The target is an SRPBCC family protein from Mycobacteriales. Its site combines strands bearing hydrophobic side chains and exposed backbone groups with a positively charged patch of lysine and arginines. The binder is a helical miniprotein of 73 residues.

Target sequence: MRSIHTAPQVFRKVSEIDCPIERVWQRVTTQEGINDEMNPYLKMTMPRRFRGKSIADVTPGTRIGKSVLLLFGIVPFGFDDITIAEIEPGRMFREESVMTGMRIWVHHRTLEPDGDKTIVSDEITLAPQAPMGLIPGWGALLSAVLSAFFTHRHRRLRRGLTGASQ

Starting binder: MTRAERRLSRLIEAYIAELLAFAASDDLGESDPESDPETVDRLYRYLERMERVMRRNGISLEAFARIWVAAAR

Predicted complex (target, then binder):
């Protein structure tokens, strides 16, 4: 360990989307769908070999590669080195990342059918990197900001799927 | 812009250049194991140096954001 660190923060967001699970899965496993969820606040680039492709067909442990994080789609500030540690096609993936500012980043997204609707669950485990991680309360603040960001992501996802169905 | 703010701007420019090079290495195939861990360490050291300059010179988060946007051009 290079630094003293605090316990990880965990938050969870759950939404019901009036859209069949197959369509939800197709959208949440593509670069375009993921970036639409984050629009207008954040954009992730993708390695050239993976652009325009889906993570839906990777095997567990597959490293997608390094993405640049662009604030408001323009200002580079960080990176996200993405591994799909676990995947159940049509149902779930778990991303584990080496990411700017984070000692720990785990994103577990699960889809469950509810009749003709879909329950989308996101669970994030994070711990900030030193030196910011040593500031009391920083992890909780970051967790709160990112929790709000996932609320936004769920709103965008719902709009993209249900607006298109009309 | 103050002398400290110019130093901060240069650190941000160097960080962004290193960041973009780090991300681009995947487009060339296999990552060099020696450069990847060392590159991540260098990126974090830039961030630490930025924090030290900010703290020692009383540079606000607002000024930091403004300088970052300018340096990223």
């Amino acid at each position: 360990m290079r630094s003293i660190h605090t316990a990880p923060q965990v938050f969870r967001k759950v939404s019901e989307i009036d859209c069949p699970i197959e369509r939800v899965w197709q959208r949440v496993t593509t670069q375009e769908g993921i970036n639409d969820e984050m629009n207008p606040y954040l954009k992730m680039t993708m390695p050239r070999r993976f652009r325009g492709k889906s993570i839906a067909d990777v095997t567990p442990g597959t490293r997608i590669g390094k993405s640049v994080l662009l604030l408001f789609g323009i200002v580079p500030f960080g990176f996200d080195d993405i591994t799909i540690a676990e995947i159940e096609p049509g149902r779930m993936f778990r991303e584990e990342s080496v990411m700017t500012g984070m000692r720990i980043w785990v994103h577990h997204r699960t889809l469950e059918p509810d009749g003709d609707k879909t329950i989308v669950s996101d669970e994030i485990t994070l711990a900030p990197q030193a030196p910011m991680g040593l500031i009391p309360g920083w992890g909780a603040l970051l967790s709160a900001v990112l929790s709000a960001f996932f609320t936004h992501r769920h709103r965008r996802l719902r709009r993209g799927l249900t607006g298109a169905s009309q | 812009m103050t002398r400290a703010e110019r130093r901060l701007s240069r650190l941000i420019e160097a960080y962004i250049a290193e960041l973009l090079a780090f991300a681009a290495s995947d487009d060339l195939g296999e990552s060099d194991p020696e450069s990847d861990p060392e590159t991540v360490d260098r990126l974090y050291r830039y961030l630490e140096r930025m924090e030290r300059v900010m703290r020692r010179n009383g540079i606000s988060l607002e000024a930091f954001a403004r300088i970052w946007v300018a340096a990223a051009r």

All structures and outcomes here come from computed predictions, not from measurements. Each step makes substitutions in the baseline, the best binder so far.

## Step 1: Position 22

Q: Would changing phenylalanine 22 to tyrosine likely compromise the binder's hold?

A: Unlikely; the predicted hold stays about the same, and the baseline stands. Either residue packs against target Lys66 and Phe79 and hydrogen-bonds to Lys66 through its backbone. The new hydroxyl reaches target Asp81, but that bond may only repay the cost of displacing water.

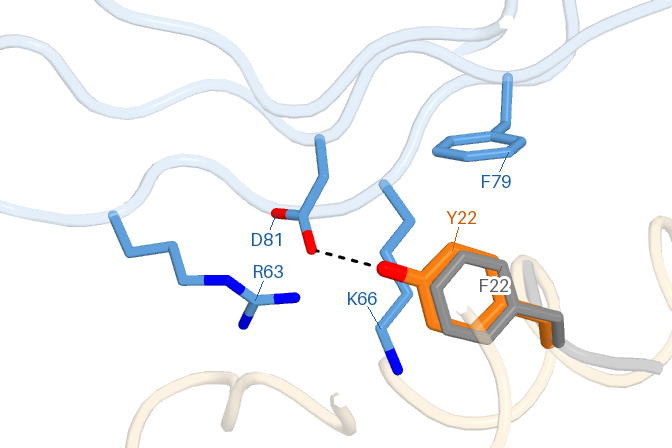
Phenylalanine 22 (gray) to tyrosine (orange), with target Lys66, Phe79 and Asp81 (blue). Here and below, any dashes link polar atoms that lie close in one sampled model; the discussion ignores those that don't recur across predictions.

## Step 2: Positions 25, 31 and 68

Q: How does changing serine 25 to tryptophan, serine 31 to aspartate and tryptophan 68 to leucine affect affinity?

A: Predicted affinity falls sharply. Position 25 trades its hydrogen bond with target Lys66 for packing on Thr45, Val68 and Leu70. Leu68 touches target Val75 but gives up Pro76 and Phe77, while position 31 still has no steady partner. Binder Asp32 also replaces Asp26 in bonding to target Arg63 and the Lys66 backbone. No single substitution can be blamed.

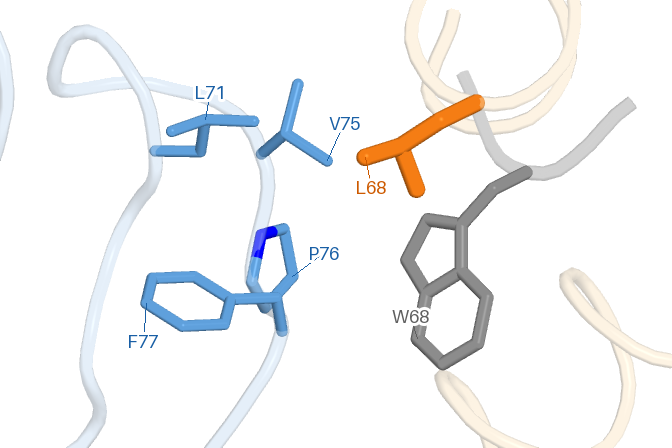
Tryptophan 68 to leucine, with target Val75, Pro76 and Phe77.

## Step 3: Positions 27, 41 and 44

Q: What verdict would you give aspartate 27 to tyrosine, aspartate 41 to glutamate and tyrosine 44 to leucine?

A: Very unfavourable; predicted binding plunges, and the binder cannot be placed reliably. Asp27 and Tyr44 normally hydrogen-bond to the target backbone at Arg48 and Met99, respectively, whereas Asp41 has no lasting contact. Losing those bonds may contribute.

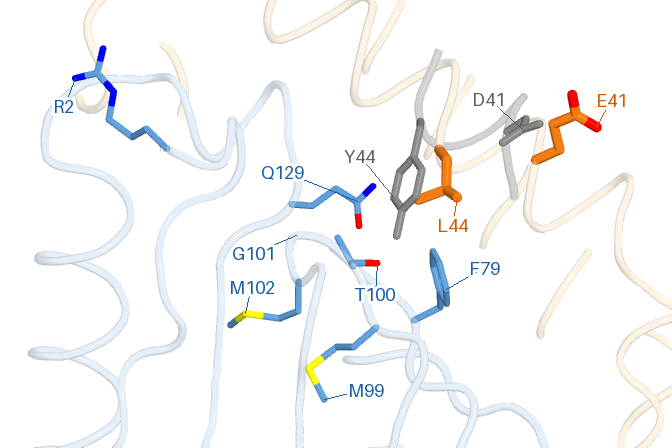
Tyrosine 44 to leucine and aspartate 41 to glutamate, with target Met99, Gly101 and Gln129.

## Step 4: Position 27

Q: Would changing aspartate 27 to glycine likely compromise the hold?

A: Yes, severely, according to the prediction. Aspartate packs against target Arg48 and bonds to its backbone; glycine only grazes it. Neighbouring binder Asp26 also loses its salt bridge to target Lys66, suggesting that Asp27 helps position this acidic stretch.

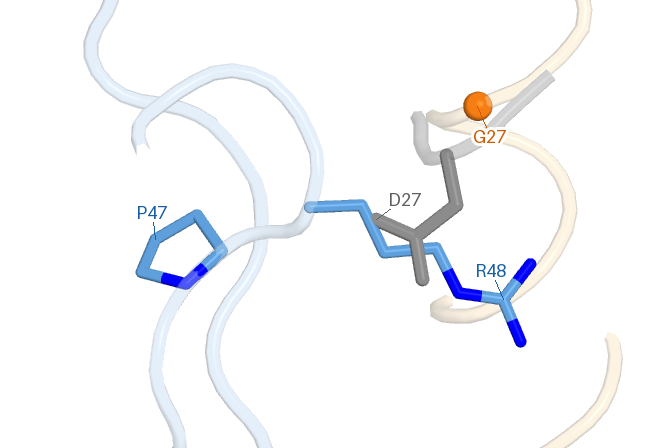
Aspartate 27 to glycine, with target Pro47 and Arg48.

## Step 5: Position 16

Q: How does isoleucine 16 to arginine change affinity?

A: It greatly lowers predicted affinity. Isoleucine only brushes target Pro76, and the variant has no dependable pose, so contacts do not explain the drop. A long, charged side chain may be unwelcome beside this hydrophobic surface.

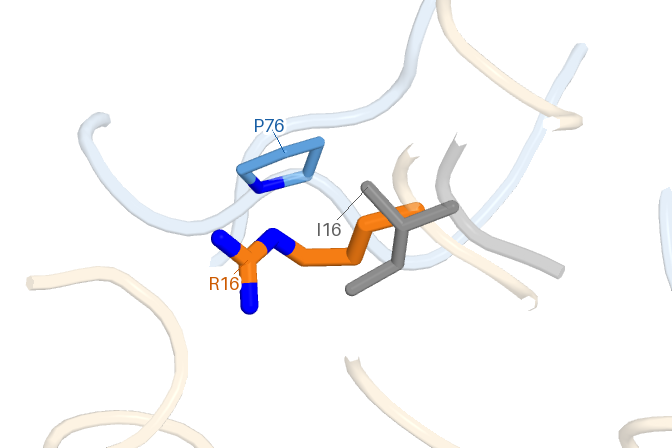
Isoleucine 16 to arginine, with target Pro76.

## Step 6: Positions 25, 26 and 72

Q: What is your verdict on serine 25 to aspartate, aspartate 26 to valine and alanine 72 to leucine?

A: Strongly unfavourable for predicted binding, with the docking uncertain. In the baseline, Ser25 bonds to target Lys66, Asp26 forms salt bridges with target Arg63 and Lys66, and Ala72 skims target Val75 and Pro76. Valine cannot keep those bridges, although its effect is not isolated here.

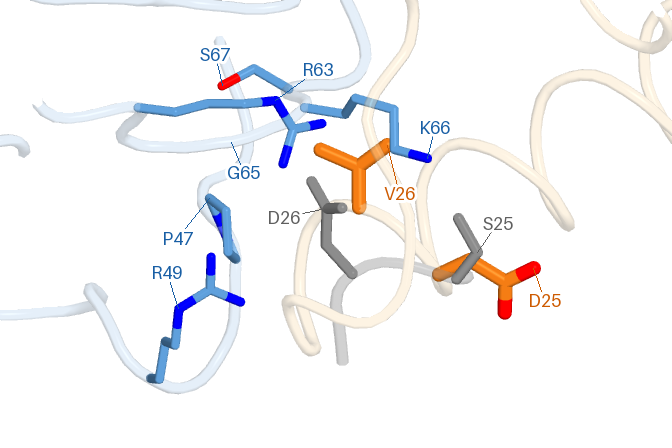
Aspartate 26 to valine and serine 25 to aspartate, overlaid on the baseline pose, with target Arg49, Arg63 and Lys66.

## Step 7: Position 43

Q: Would changing leucine 43 to glycine likely loosen the hold?

A: Yes; the predicted hold is far weaker, and no clear pose emerges. Leucine rests against target Phe79. Glycine removes that hydrophobic side chain and may also destabilize the binder's second helix.

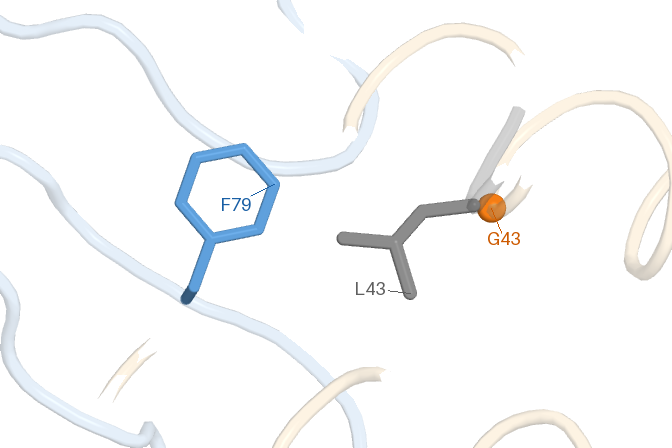
Leucine 43 to glycine, with target Phe79.

## Step 8: Positions 15, 26 and 68

Q: How do tyrosine 15 to phenylalanine, aspartate 26 to histidine and tryptophan 68 to glutamate change affinity?

A: They lower predicted affinity steeply and leave the placement unresolved. The binder gives up a hydroxyl bonded to the backbone of target Phe77, a negative charge facing target Arg63 and Lys66, and an indole engaging target Pro76 and Phe77. Any of these could matter.

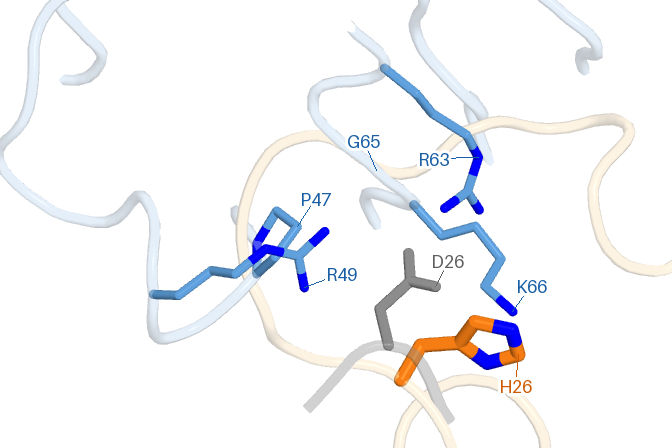
Aspartate 26 to histidine, overlaid on the baseline pose, with target Arg49, Arg63 and Lys66.

## Step 9: Position 68

Q: What verdict would you give tryptophan 68 to phenylalanine?

A: Unfavourable; predicted binding goes down. Phenylalanine still packs against target Phe77 and adds Val75, but lacks the ring NH that bonds to the backbone of target Pro76. Aromatic packing alone seems an incomplete replacement.

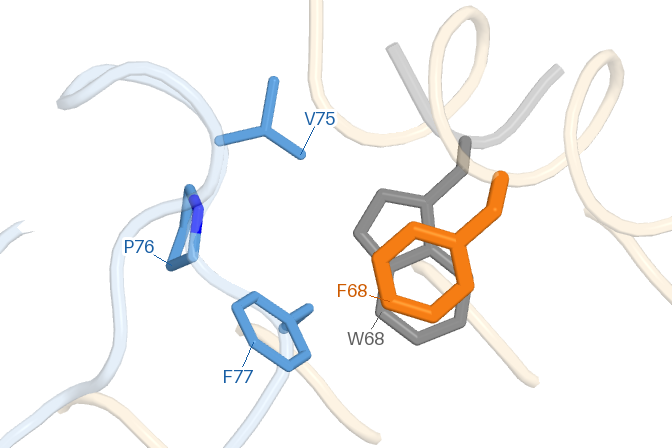
Tryptophan 68 to phenylalanine, with target Val75, Pro76 and Phe77.

## Step 10: Position 26

Q: Would changing aspartate 26 to tyrosine likely compromise the hold?

A: Yes, the modelled hold weakens greatly. Salt bridges to target Arg63 and Lys66 and hydrogen bonds to Arg49 and Lys66 give way to packing on target Pro47. Binder Tyr15 also stops packing against target Phe77. This basic patch appears to prefer a small, acidic partner.

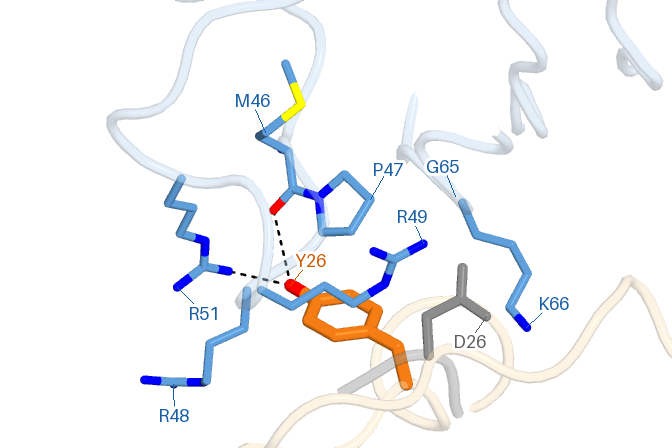
Aspartate 26 to tyrosine, with target Pro47, Arg49 and Lys66.

## Step 11: Positions 19, 26 and 27

Q: How do leucine 19 to asparagine, aspartate 26 to histidine and aspartate 27 to isoleucine change affinity?

A: Computed affinity drops a long way, with no trustworthy pose. Leu19, which lies across target Pro76 through Phe79, becomes polar, while both aspartates facing the basic patch disappear. Packing and charge pairing plausibly both suffer.

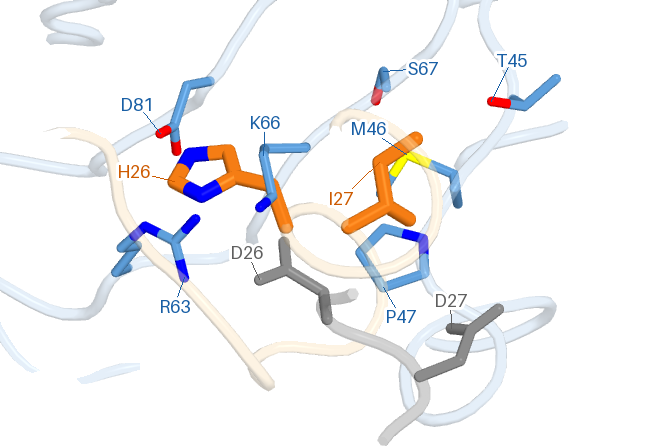
Aspartate 26 to histidine and aspartate 27 to isoleucine, overlaid on the baseline pose, with target Pro47, Arg63 and Lys66.

## Step 12: Positions 19, 20 and 36

Q: How would you judge leucine 19 to phenylalanine, leucine 20 to isoleucine and aspartate 36 to glutamate?

A: Very unfavourably; predicted binding falls heavily, and the new contacts are uncertain. Originally, Leu19 covers target Pro76 through Phe79, Leu20 meets target Val68, and Asp36 hardly reaches target Lys66. The substitutions preserve hydrophobicity and charge, so shape may be the problem.

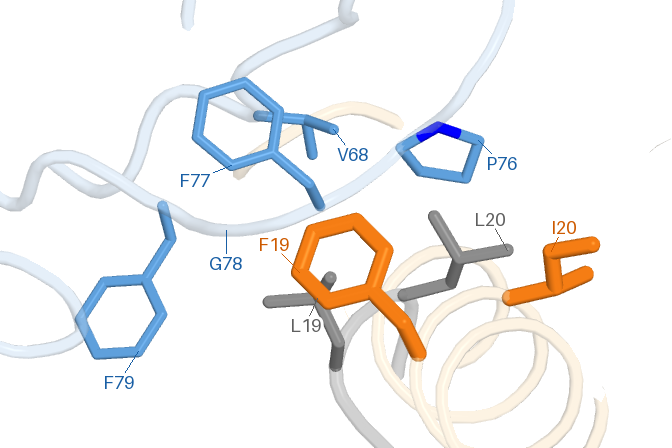
Leucine 19 to phenylalanine and leucine 20 to isoleucine, with target Val68 and Pro76 through Phe79.

## Step 13: Position 32

Q: Would changing aspartate 32 to threonine likely compromise the hold?

A: Unlikely; the hold is predicted to tighten, making this the new baseline. Aspartate has no steady contact, whereas threonine packs against target Arg63. The binder's loop seems to settle closer: the Ser31 backbone bonds to target Lys66, and Pro33 meets target Asp81 and Val98. Binder Tyr44, however, loses its bond to target Met99.

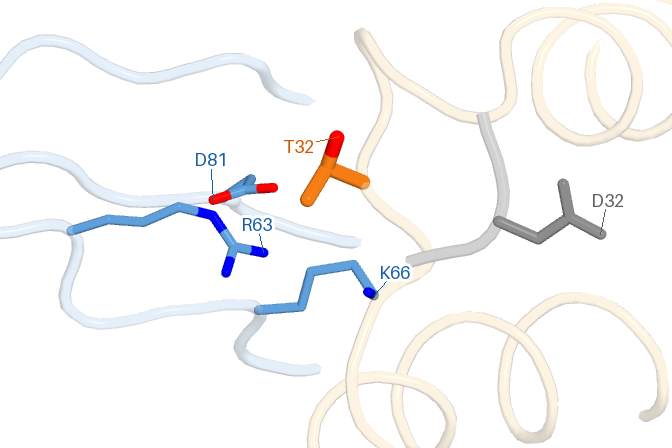
Aspartate 32 to threonine, with the old binder overlaid on the new pose beside target Arg63, Lys66 and Asp81.

## Step 14: Position 23

Q: How does alanine 23 to valine change affinity?

A: It raises predicted affinity and joins Thr32 in the baseline. Alanine scarcely reaches target Lys66 and Val68; valine packs against both and Ser67, probably filling spare room. Binder Val40 gains packing on target Phe79, and Tyr44 recovers its bond, although the loop's new contacts with target Arg63, Lys66 and Asp81 lapse.

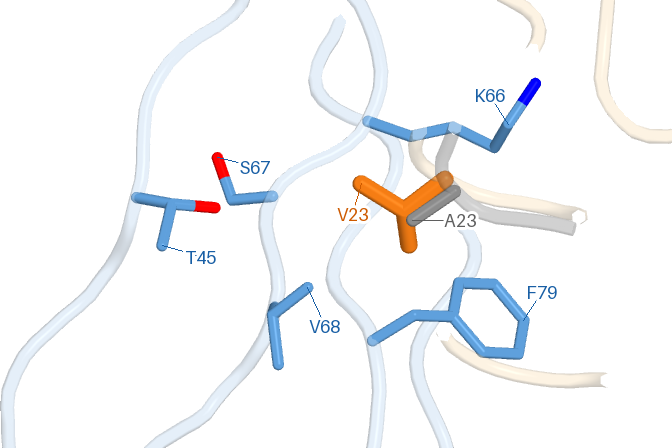
Alanine 23 to valine, with target Lys66, Ser67 and Val68.

## Step 15: Positions 22, 37 and 65

Q: What verdict would you give phenylalanine 22 to tyrosine, proline 37 to arginine and alanine 65 to glycine?

A: Favourable; predicted binding goes up, and all three enter the baseline. Tyr22 keeps phenylalanine's contacts with target Lys66 and Phe79, while positions 37 and 65 have no steady partners before or after. The contacts leave the gain unexplained, and tyrosine alone is neutral in step 1.

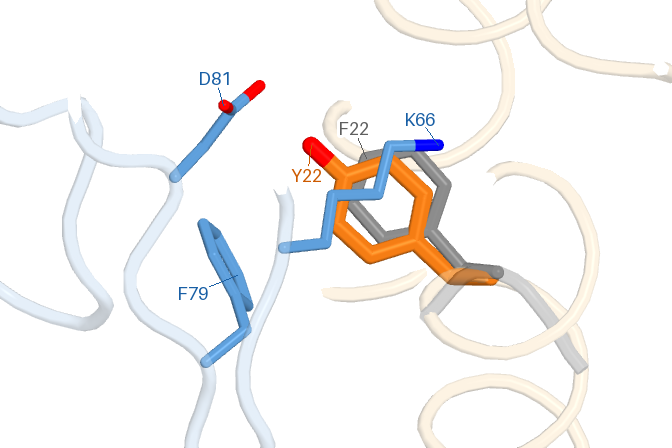
Phenylalanine 22 to tyrosine, with target Lys66, Phe79 and Asp81.

## Step 16: Position 43

Q: Would changing leucine 43 to tryptophan likely compromise the hold?

A: Yes; the predicted hold is much weaker, so leucine stays. Tryptophan still meets target Phe79, but binder Tyr15 and Val40 lose their packing on target Phe77 and Phe79, respectively. Together with the glycine result, this suggests a space suited to a medium-sized side chain.

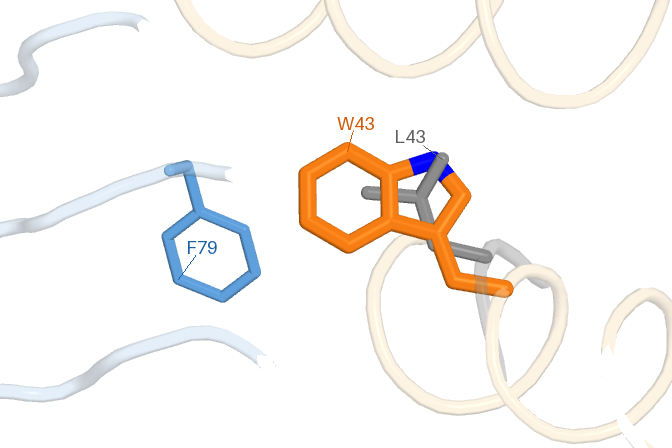
Leucine 43 to tryptophan, with target Phe79.

## What the predictions favour

The best design comes from step 15 and is predicted to bind far better than the start. It carries Tyr22, Val23, Thr32, Arg37 and Gly65.

Final binder: MTRAERRLSRLIEAYIAELLAYVASDDLGESTPESDRETVDRLYRYLERMERVMRRNGISLEAFGRIWVAAAR

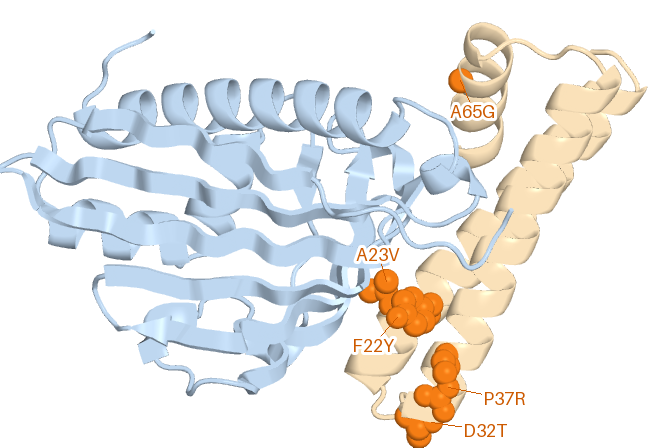
The final complex, with the target pale blue, the binder pale orange and substituted side chains as orange spheres.

Against the target's strands, the predictions favour closely fitted hydrophobic side chains: binder Ile16, Leu19, Leu20, Val23, Val40 and Leu43, plus an aromatic ring at 22. Binder Tyr15, Tyr44 and Trp68 add hydrogen bonds to the target backbone, though only Trp68 among these is tested alone. At the basic patch, the predictions favour binder Asp26 and Asp27, with threonine over aspartate at loop position 32.

They argue against removing either anchoring aspartate, placing arginine at 16, replacing the indole at 68, or making position 43 much smaller or larger.